# Substitutions in a minibinder against a transglycosylase SLT domain

A surface that mixes nonpolar side chains with charged ones poses a double problem: a binder must shield the former from water without leaving the latter buried and unpaired. Here that surface belonged to a transglycosylase SLT domain-containing protein from a Candidatus Saccharibacteria bacterium, and the binder was a helical chain of 63 residues. All structures and binding effects described here were computed, not measured.

Target sequence: MIAMPLDMPVDVPVAQCIEIAANEFKVPEEILWAIRIVEGGRRGLVKKNKDGSIDVGVMQINSVHFKEFSGKYSVKPSWLVWNNCISVRAGAYRLSKEMARAKTFWRGVGSYHSRTPSLNRRYVEKIKATLVQHGRSARSLAKYAEQRFEDTMKVSYQPTL

Starting binder: MSISKEELEEGEEALRLLAEWAKSKGSDFDFEDLFEQFKANFGEEAEEYKDEITEEVFKAANN

The two are predicted to dock like this:
Amino acid sequence: MIAMPLDMPVDVPVAQCIEIAANEFKVPEEILWAIRIVEGGRRGLVKKNKDGSIDVGVMQINSVHFKEFSGKYSVKPSWLVWNNCISVRAGAYRLSKEMARAKTFWRGVGSYHSRTPSLNRRYVEKIKATLVQHGRSARSLAKYAEQRFEDTMKVSYQPTL
Amino acid sequence: MSISKEELEEGEEALRLLAEWAKSKGSDFDFEDLFEQFKANFGEEAEEYKDEITEEVFKAANN
Repeated sequence: MIAMPLDMPVDVPVAQCIEIAANEFKVPEEILWAIRIVEGGRRGLVKKNKDGSIDVGVMQINSVHFKEFSGKYSVKPSWLVWNNCISVRAGAYRLSKEMARAKTFWRGVGSYHSRTPSLNRRYVEKIKATLVQHGRSARSLAKYAEQRFEDTMKVSYQPTL
Repeated sequence: MSISKEELEEGEEALRLLAEWAKSKGSDFDFEDLFEQFKANFGEEAEEYKDEITEEVFKAANN
């Protein structure tokens, strides 16, 4: 069910919403959690960007996606602002689409923020740092990486420029 | 009710930004729907602020 149920509570705990959405969209729960932390999202938050777009809610969904959500899934922008589980499901949907398109696991994760290579890499480093800082590890992600991208198991020097 | 001044201001700002964004894209917004989500978040006492919020949001949105 993609559309918001008439009686769905807006304040279901975010951790519960993440568990459900990760299972629904087959994305790593730990990545959704880290995205929320890196984005700094919360229920009711709206941030204006320099280009006139807005980022909304727990997962900071950008307004560029609003027509897709409302047109395809009957999801209103106000639901993305104030409904924890709708915002998390929207973020999980977006993450799953970017991961399906990307050639590597981490490139897909970074594409939640940007497909531009330098911005993508910087975002991925924020995600990885957040996982380490809060006691999460790349090993807990291995089941997803082995299914799609086998290189994420390596805890070694990463050549980047 | 227990809506703090800060919570009310943040919610009102979110409604203004949504309305401004919709207008900037040539889209209409449905204030009644937006307010129902605000009320779901803050509880039924939010209704006491509806007229004030309506006035400010429509001023900001410029229709």

Each step altered the parent, meaning the best design so far. Residues belong to the binder unless assigned to the target.

## Step 1: F38S

Phe38 in helix 2 became serine. Its contacts were unknown, because the starting design could not be placed reliably on the target. The substitution was predicted to be deleterious. The variant also lacked a defined binding mode, leaving no structural explanation.

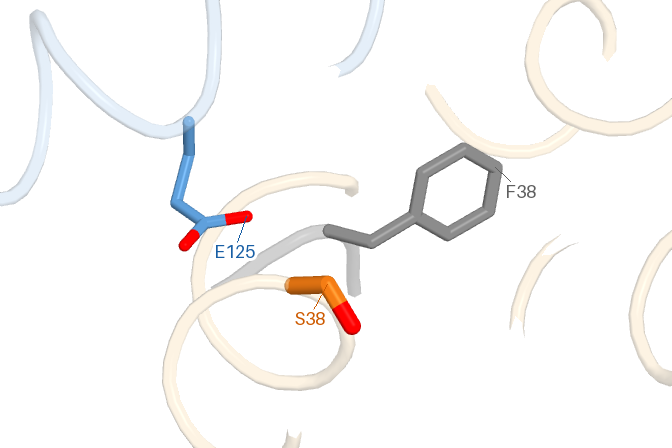
F38S near target Glu125, with the old binder overlaid on the new pose; close-ups show old side chains in gray, new ones in orange and target residues in blue. Each close-up shows one of several predicted models, with close polar atoms joined by dashes; a bond that most other predictions lack is treated as absent in the text.

## Step 2: A40M

Ala40 in helix 2, likewise without known partners, became methionine. The predicted effect was neutral, and the parent stayed. Met40 lay against target Val10, a nonpolar pairing that apparently added little.

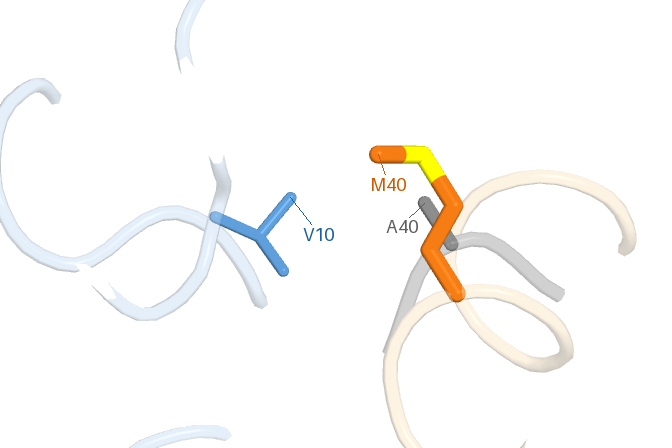
A40M beside target Val10.

## Step 3: G11Y and A14T

Gly11 and Ala14 in helix 1, neither with established contacts, became tyrosine and threonine. Affinity was expected to fall. Placement remained uncertain, so the cause could not be traced.

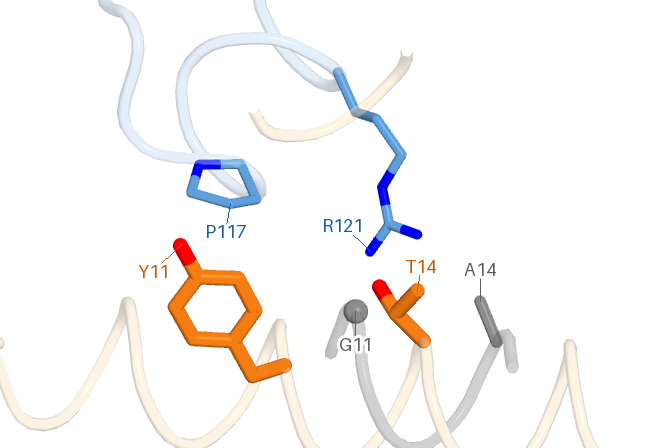
G11Y and A14T near target Pro117 and Arg121, with the old binder overlaid on the new pose.

## Step 4: A14I, L18M and Q37Y

Ala14 and Leu18 in helix 1 and Gln37 in helix 2, all without assigned partners, became isoleucine, methionine and tyrosine. The combination was predicted to be deleterious. Added nonpolar bulk did not settle the binding mode.

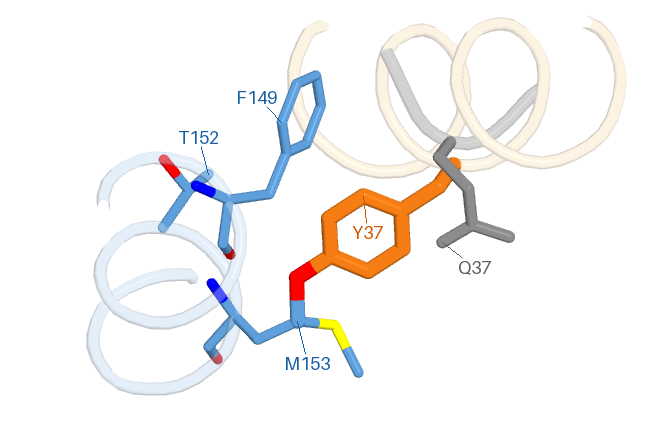
Q37Y near target Phe149, Thr152 and Met153, with the old binder overlaid on the new pose.

## Step 5: F38H and N41T

Histidine replaced Phe38 and threonine replaced Asn41, in the still unplaced helix 2. The pair was expected to reduce affinity, and no dependable contacts emerged to explain why.

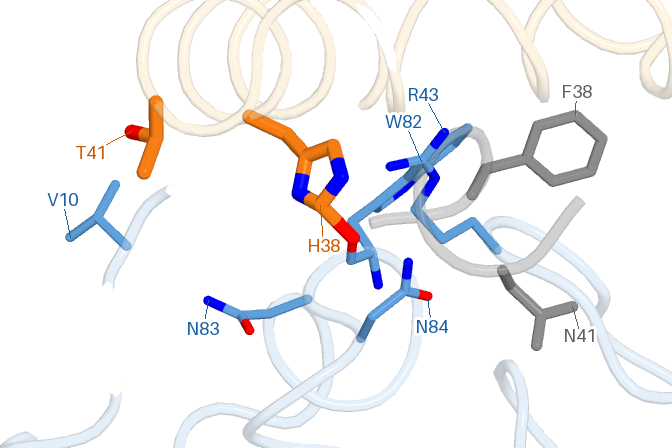
F38H and N41T near target Val10, Arg43 and Trp82, with the old binder overlaid on the new pose.

## Step 6: E20D and Q37L

Glu20 in helix 1 was shortened to aspartate and Gln37 became leucine; neither had known partners. The prediction was again deleterious, with the complex too uncertain to interpret.

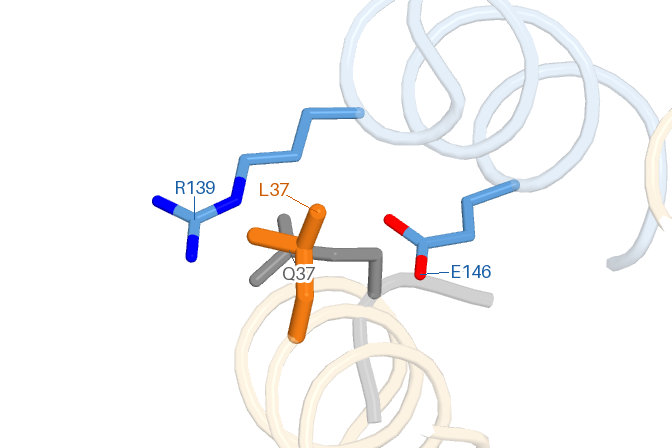
Q37L near target Arg139 and Glu146, with the old binder overlaid on the new pose.

## Step 7: N41E

Asn41, its contacts still undefined, became negatively charged glutamate. This was expected to reduce affinity, for reasons the unsettled model did not reveal. The starting design remained the parent.

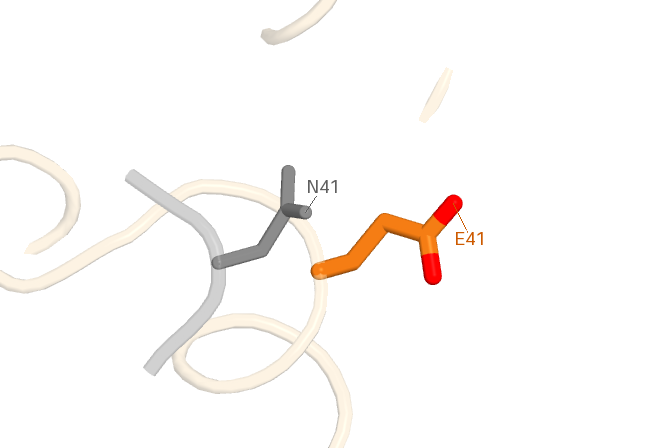
N41E, with the old binder overlaid on the new pose and no target residue close enough to draw.

## Step 8: L34A and F42Y

In helix 2, Leu34 became alanine and Phe42 became tyrosine, neither having had assignable contacts. The pair was predicted to be strongly beneficial and was carried forward.

The binder now had a defined position, with Ala34 grazing target Ser78 and Trp82, and Tyr42 lightly touching the same tryptophan. Removing leucine's bulk may have let the helix approach, although the two substitutions were not separated.

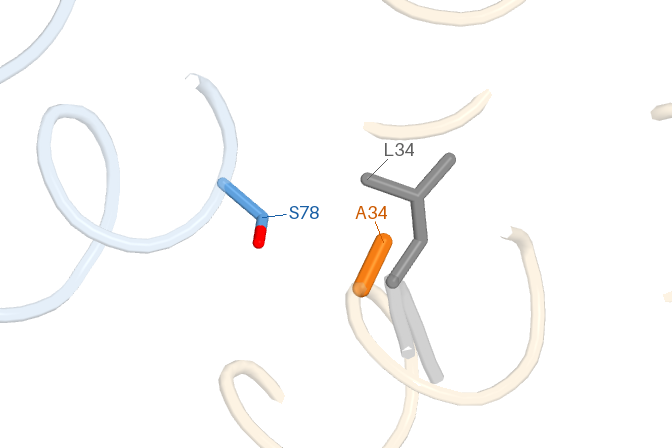
L34A beside target Ser78.

## Step 9: A34S, Q37S and A40M

Ala34 and Gln37 became serines, and Ala40 became methionine. Ala34 had skimmed target Ser78 and Trp82, Gln37 had rested on target Ser78, Trp79 and Trp82, and Ala40 on target Val10. Expected affinity was essentially unchanged, so the parent stayed.

Ser34 and Met40 kept their predecessors' partners. Ser37 gained a hydrogen bond to target Ser78 but lost target Trp79, changes that may have offset each other.

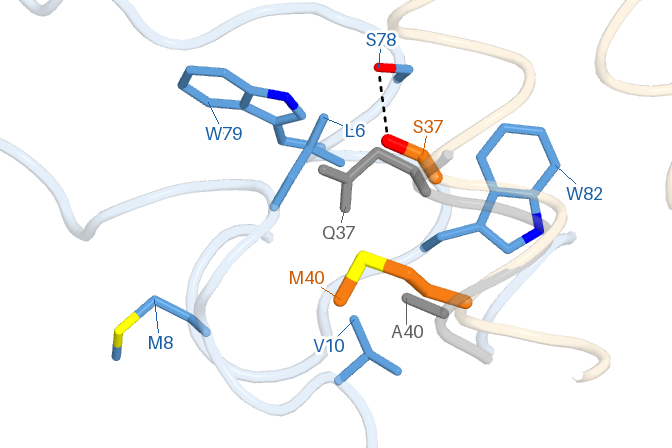
Q37S and A40M with target Val10, Ser78, Trp79 and Trp82.

## Step 10: N41A

Asn41 became alanine. It had touched target Val10, Arg43 and Trp82, hydrogen-bonding to Arg43 and to the Trp82 backbone. The substitution was predicted to be beneficial and entered the parent.

Ala41 still met target Arg43 and Trp82 and hydrogen-bonded to Arg43 through its backbone, while Leu18 gained contact with target Trp82. A closer nonpolar fit probably outweighed the amide's hydrogen bonds, which must compete with water.

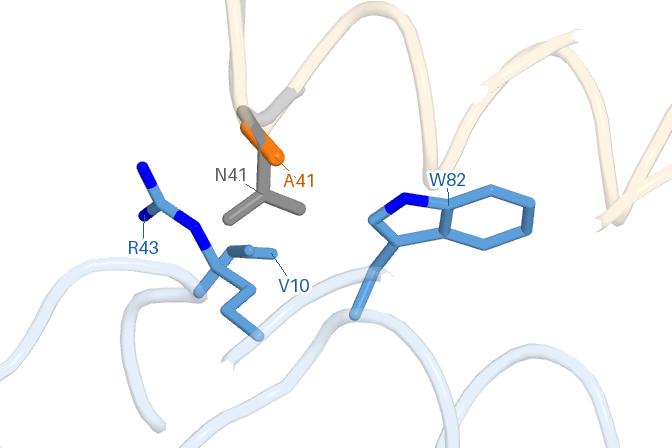
N41A with target Val10, Arg43 and Trp82.

## Step 11: A34V

Ala34, in light contact with target Ser78 and Trp82, became valine. A large reduction in affinity was expected.

Val34 pressed more fully against both residues, and Tyr42 gained contact and a hydrogen bond with target Trp82, so more contact did not mean a better design. Branched side chains probably crowded this position, consistent with the earlier leucine and the tolerated serine; valine also favors helices less than alanine does.

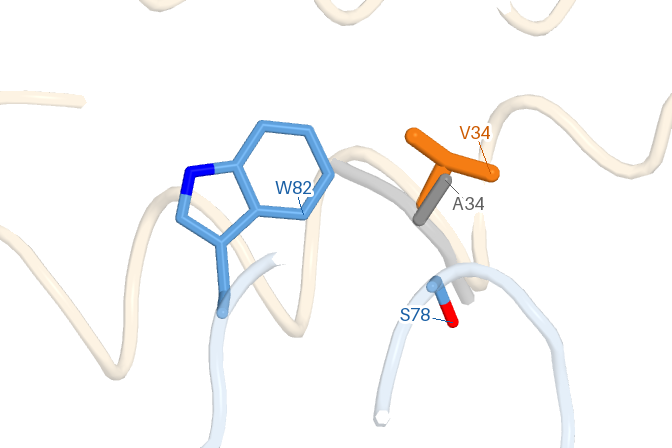
A34V with target Ser78 and Trp82.

## Step 12: E10D and F38I

Glu10 in helix 1, salt-bridged to target Arg42, became aspartate, and Phe38, resting on target Trp82, became isoleucine. The prediction was strongly deleterious.

The binder lost its defined placement. Shorter reach of the acid, loss of the aromatic ring, or both could have been responsible.

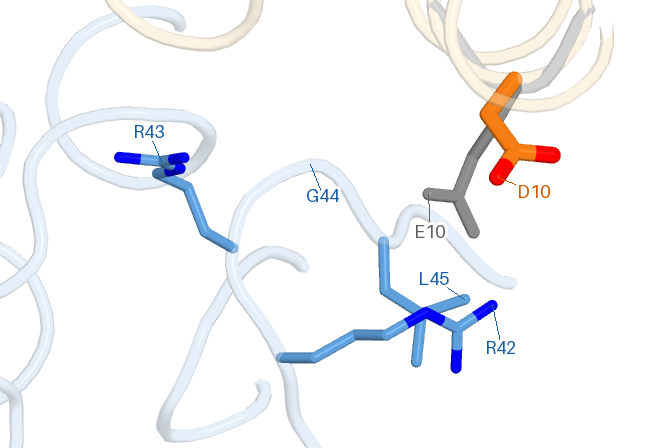
E10D near target Arg42, Arg43, Gly44 and Leu45, with the variant overlaid on the earlier design's pose.

## Step 13: A40K and A41N

Ala40, against target Val10, became lysine, and Ala41, against target Arg43 and Trp82, reverted to asparagine. Together they were expected to reduce affinity.

Lys40 added a hydrogen bond to the backbone of target Leu6 and Asn41 bonded to target Arg43, but Leu18 lost target Trp82. This mirrored step 10, suggesting that asparagine hindered close packing, though lysine may have contributed.

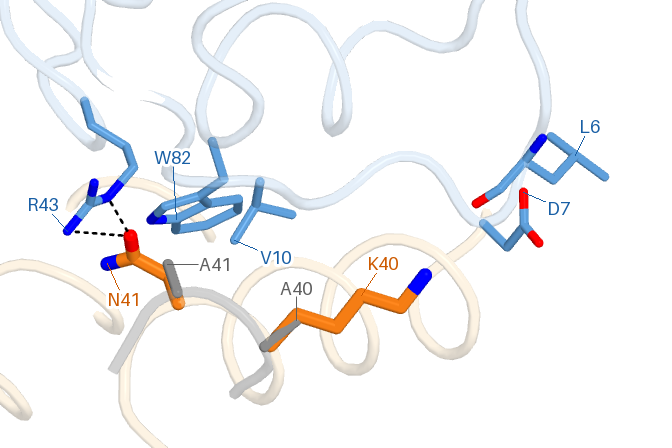
A40K and A41N with target Leu6, Val10, Arg43 and Trp82.

## Step 14: L15M, S27E and D33E

Leu15 in helix 1 became methionine, while Ser27 in a loop and Asp33 in helix 2 became glutamates. Leu15 had touched target Trp82, Ser27 had no steady partner, and Asp33 had lain against target Lys76 while hydrogen-bonding to target Ser78 and Trp79. The set was predicted to be beneficial, and all three were kept.

Met15 and Glu33 preserved those contacts, Glu27 brushed target Lys67, and Asp30 lost a salt bridge to target Lys76. Longer, more flexible side chains or extra negative charge near the lysines may have helped, but no substitution could be credited alone.

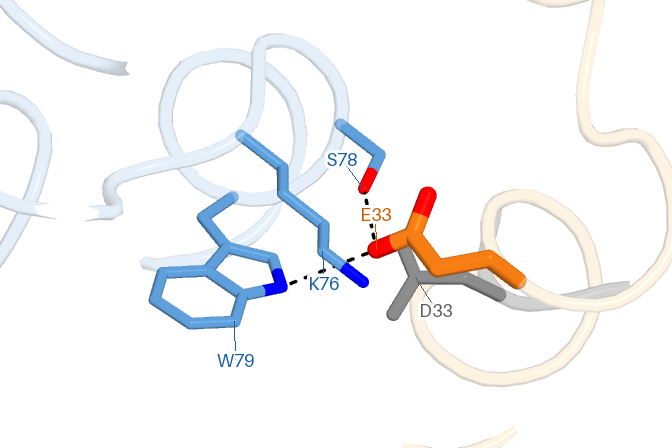
D33E with target Lys76, Ser78 and Trp79.

## Step 15: E20Q and A41R

Glu20, salt-bridged to target Lys48, became glutamine, and Ala41, beside target Arg43 and Trp82, became arginine. Expected affinity dropped sharply.

Gln20 only grazed the lysine, and Arg41 brought positive charge close to target Arg43. The lost ion pair and the new repulsion were both plausible causes.

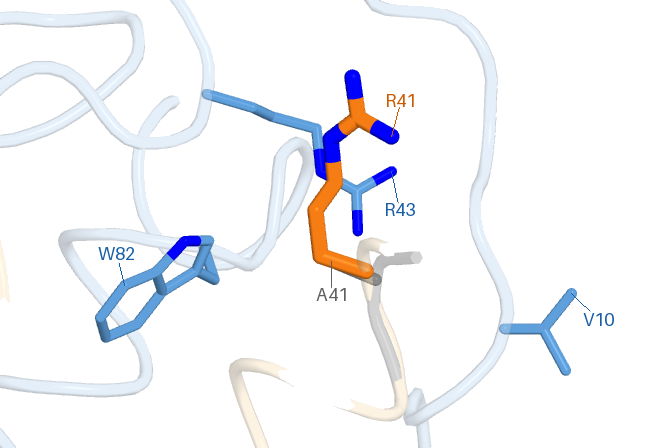
A41R with target Val10, Arg43 and Trp82.

## Step 16: K25Q and V57A

Lys25 in helix 1 became glutamine and Val57 in helix 3 became alanine. Neither had touched the target consistently. The pair was expected to enhance affinity and was adopted.

Gln25 made slight contact with target Lys67, while Ala57 stayed off the interface. Removing positive charge near that lysine may have eased repulsion, though an effect of Ala57 on the fold was not excluded.

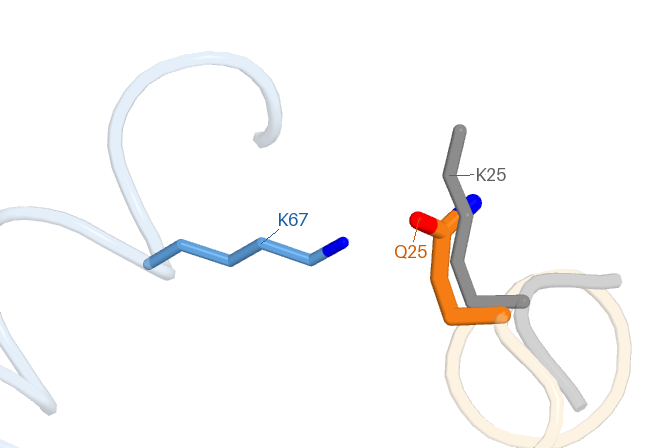
K25Q beside target Lys67.

## Step 17: L18G

Leu18, nestled against target Val81 and Trp82, became glycine. This substitution was predicted to be strongly deleterious.

Gly18 made only marginal contact with target Ile54, and the salt bridge from Glu20 to target Lys48 disappeared. Glycine probably both emptied a hydrophobic contact and loosened helix 1.

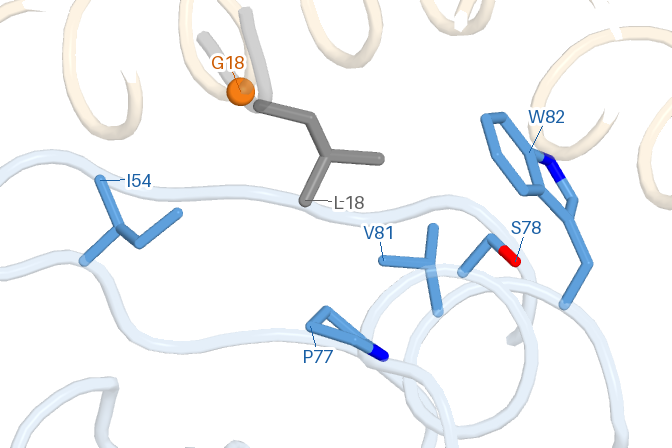
L18G with target Ile54, Val81 and Trp82.

## Step 18: S4T and E36Q

Ser4 in a loop became threonine and Glu36 in helix 2 became glutamine, neither having had a steady target partner. The predicted effect was neutral, and the parent stayed. Both remained off the interface, which probably explained the tolerance.

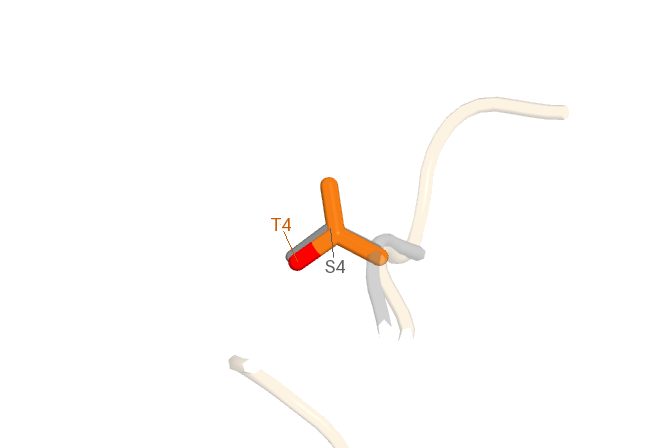
S4T, with no target residue close enough to draw.

## Step 19: E45A

Glu45 in helix 3, also without lasting target contact, became alanine. No appreciable change in affinity was expected, and it was not adopted. Ala45 likewise engaged nothing, suggesting that this charge mattered little.

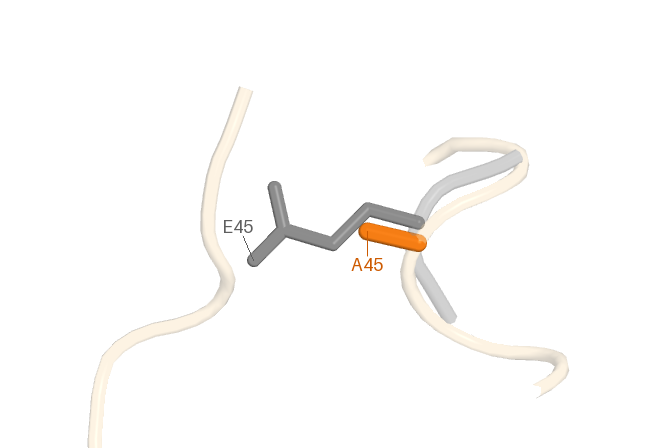
E45A, with no target residue close enough to draw.

## The resulting design

The best design came from step 16 and carried L15M, K25Q, S27E, D33E, L34A, N41A, F42Y and V57A. It was predicted to bind far better than the start, through a confidently modelled interface.

Final binder: MSISKEELEEGEEAMRLLAEWAKSQGEDFDFEEAFEQFKAAYGEEAEEYKDEITEEAFKAANN

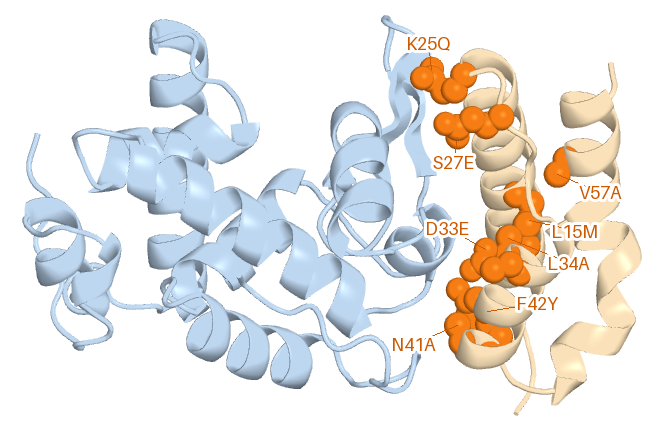
The final complex, with the target in pale blue, the binder in pale orange and side chains that differ from the start as orange spheres.

## What the target wants from a binder

The predictions favored two helices enclosing target Trp82 with nonpolar side chains: Ala14, Met15, Leu18, Phe38 and Ala41, joined by Gln37. Leu18 had the clearest support, and every variant lacking Phe38 fared worse. Leu17 covered target Val46 and Lys48, Tyr42 met target Arg43, and Trp21 lay against target Ile54, Ser63 and Phe66, hydrogen-bonding to the serine. Leu17 and Trp21 were never varied.

Small side chains were favored at positions 34 and 41, while position 40 accepted alanine or methionine. At the rim, Glu10 and Glu20 paired with target Arg42 and Lys48, and Glu33 hydrogen-bonded to target Ser78 and Trp79.

The predictions argued against branching at position 34, glycine at 18 and larger polar or charged residues at 41. Less directly, they disfavored shortening or neutralizing the salt-bridging glutamates and placing positive charge near target Arg43 or Lys67.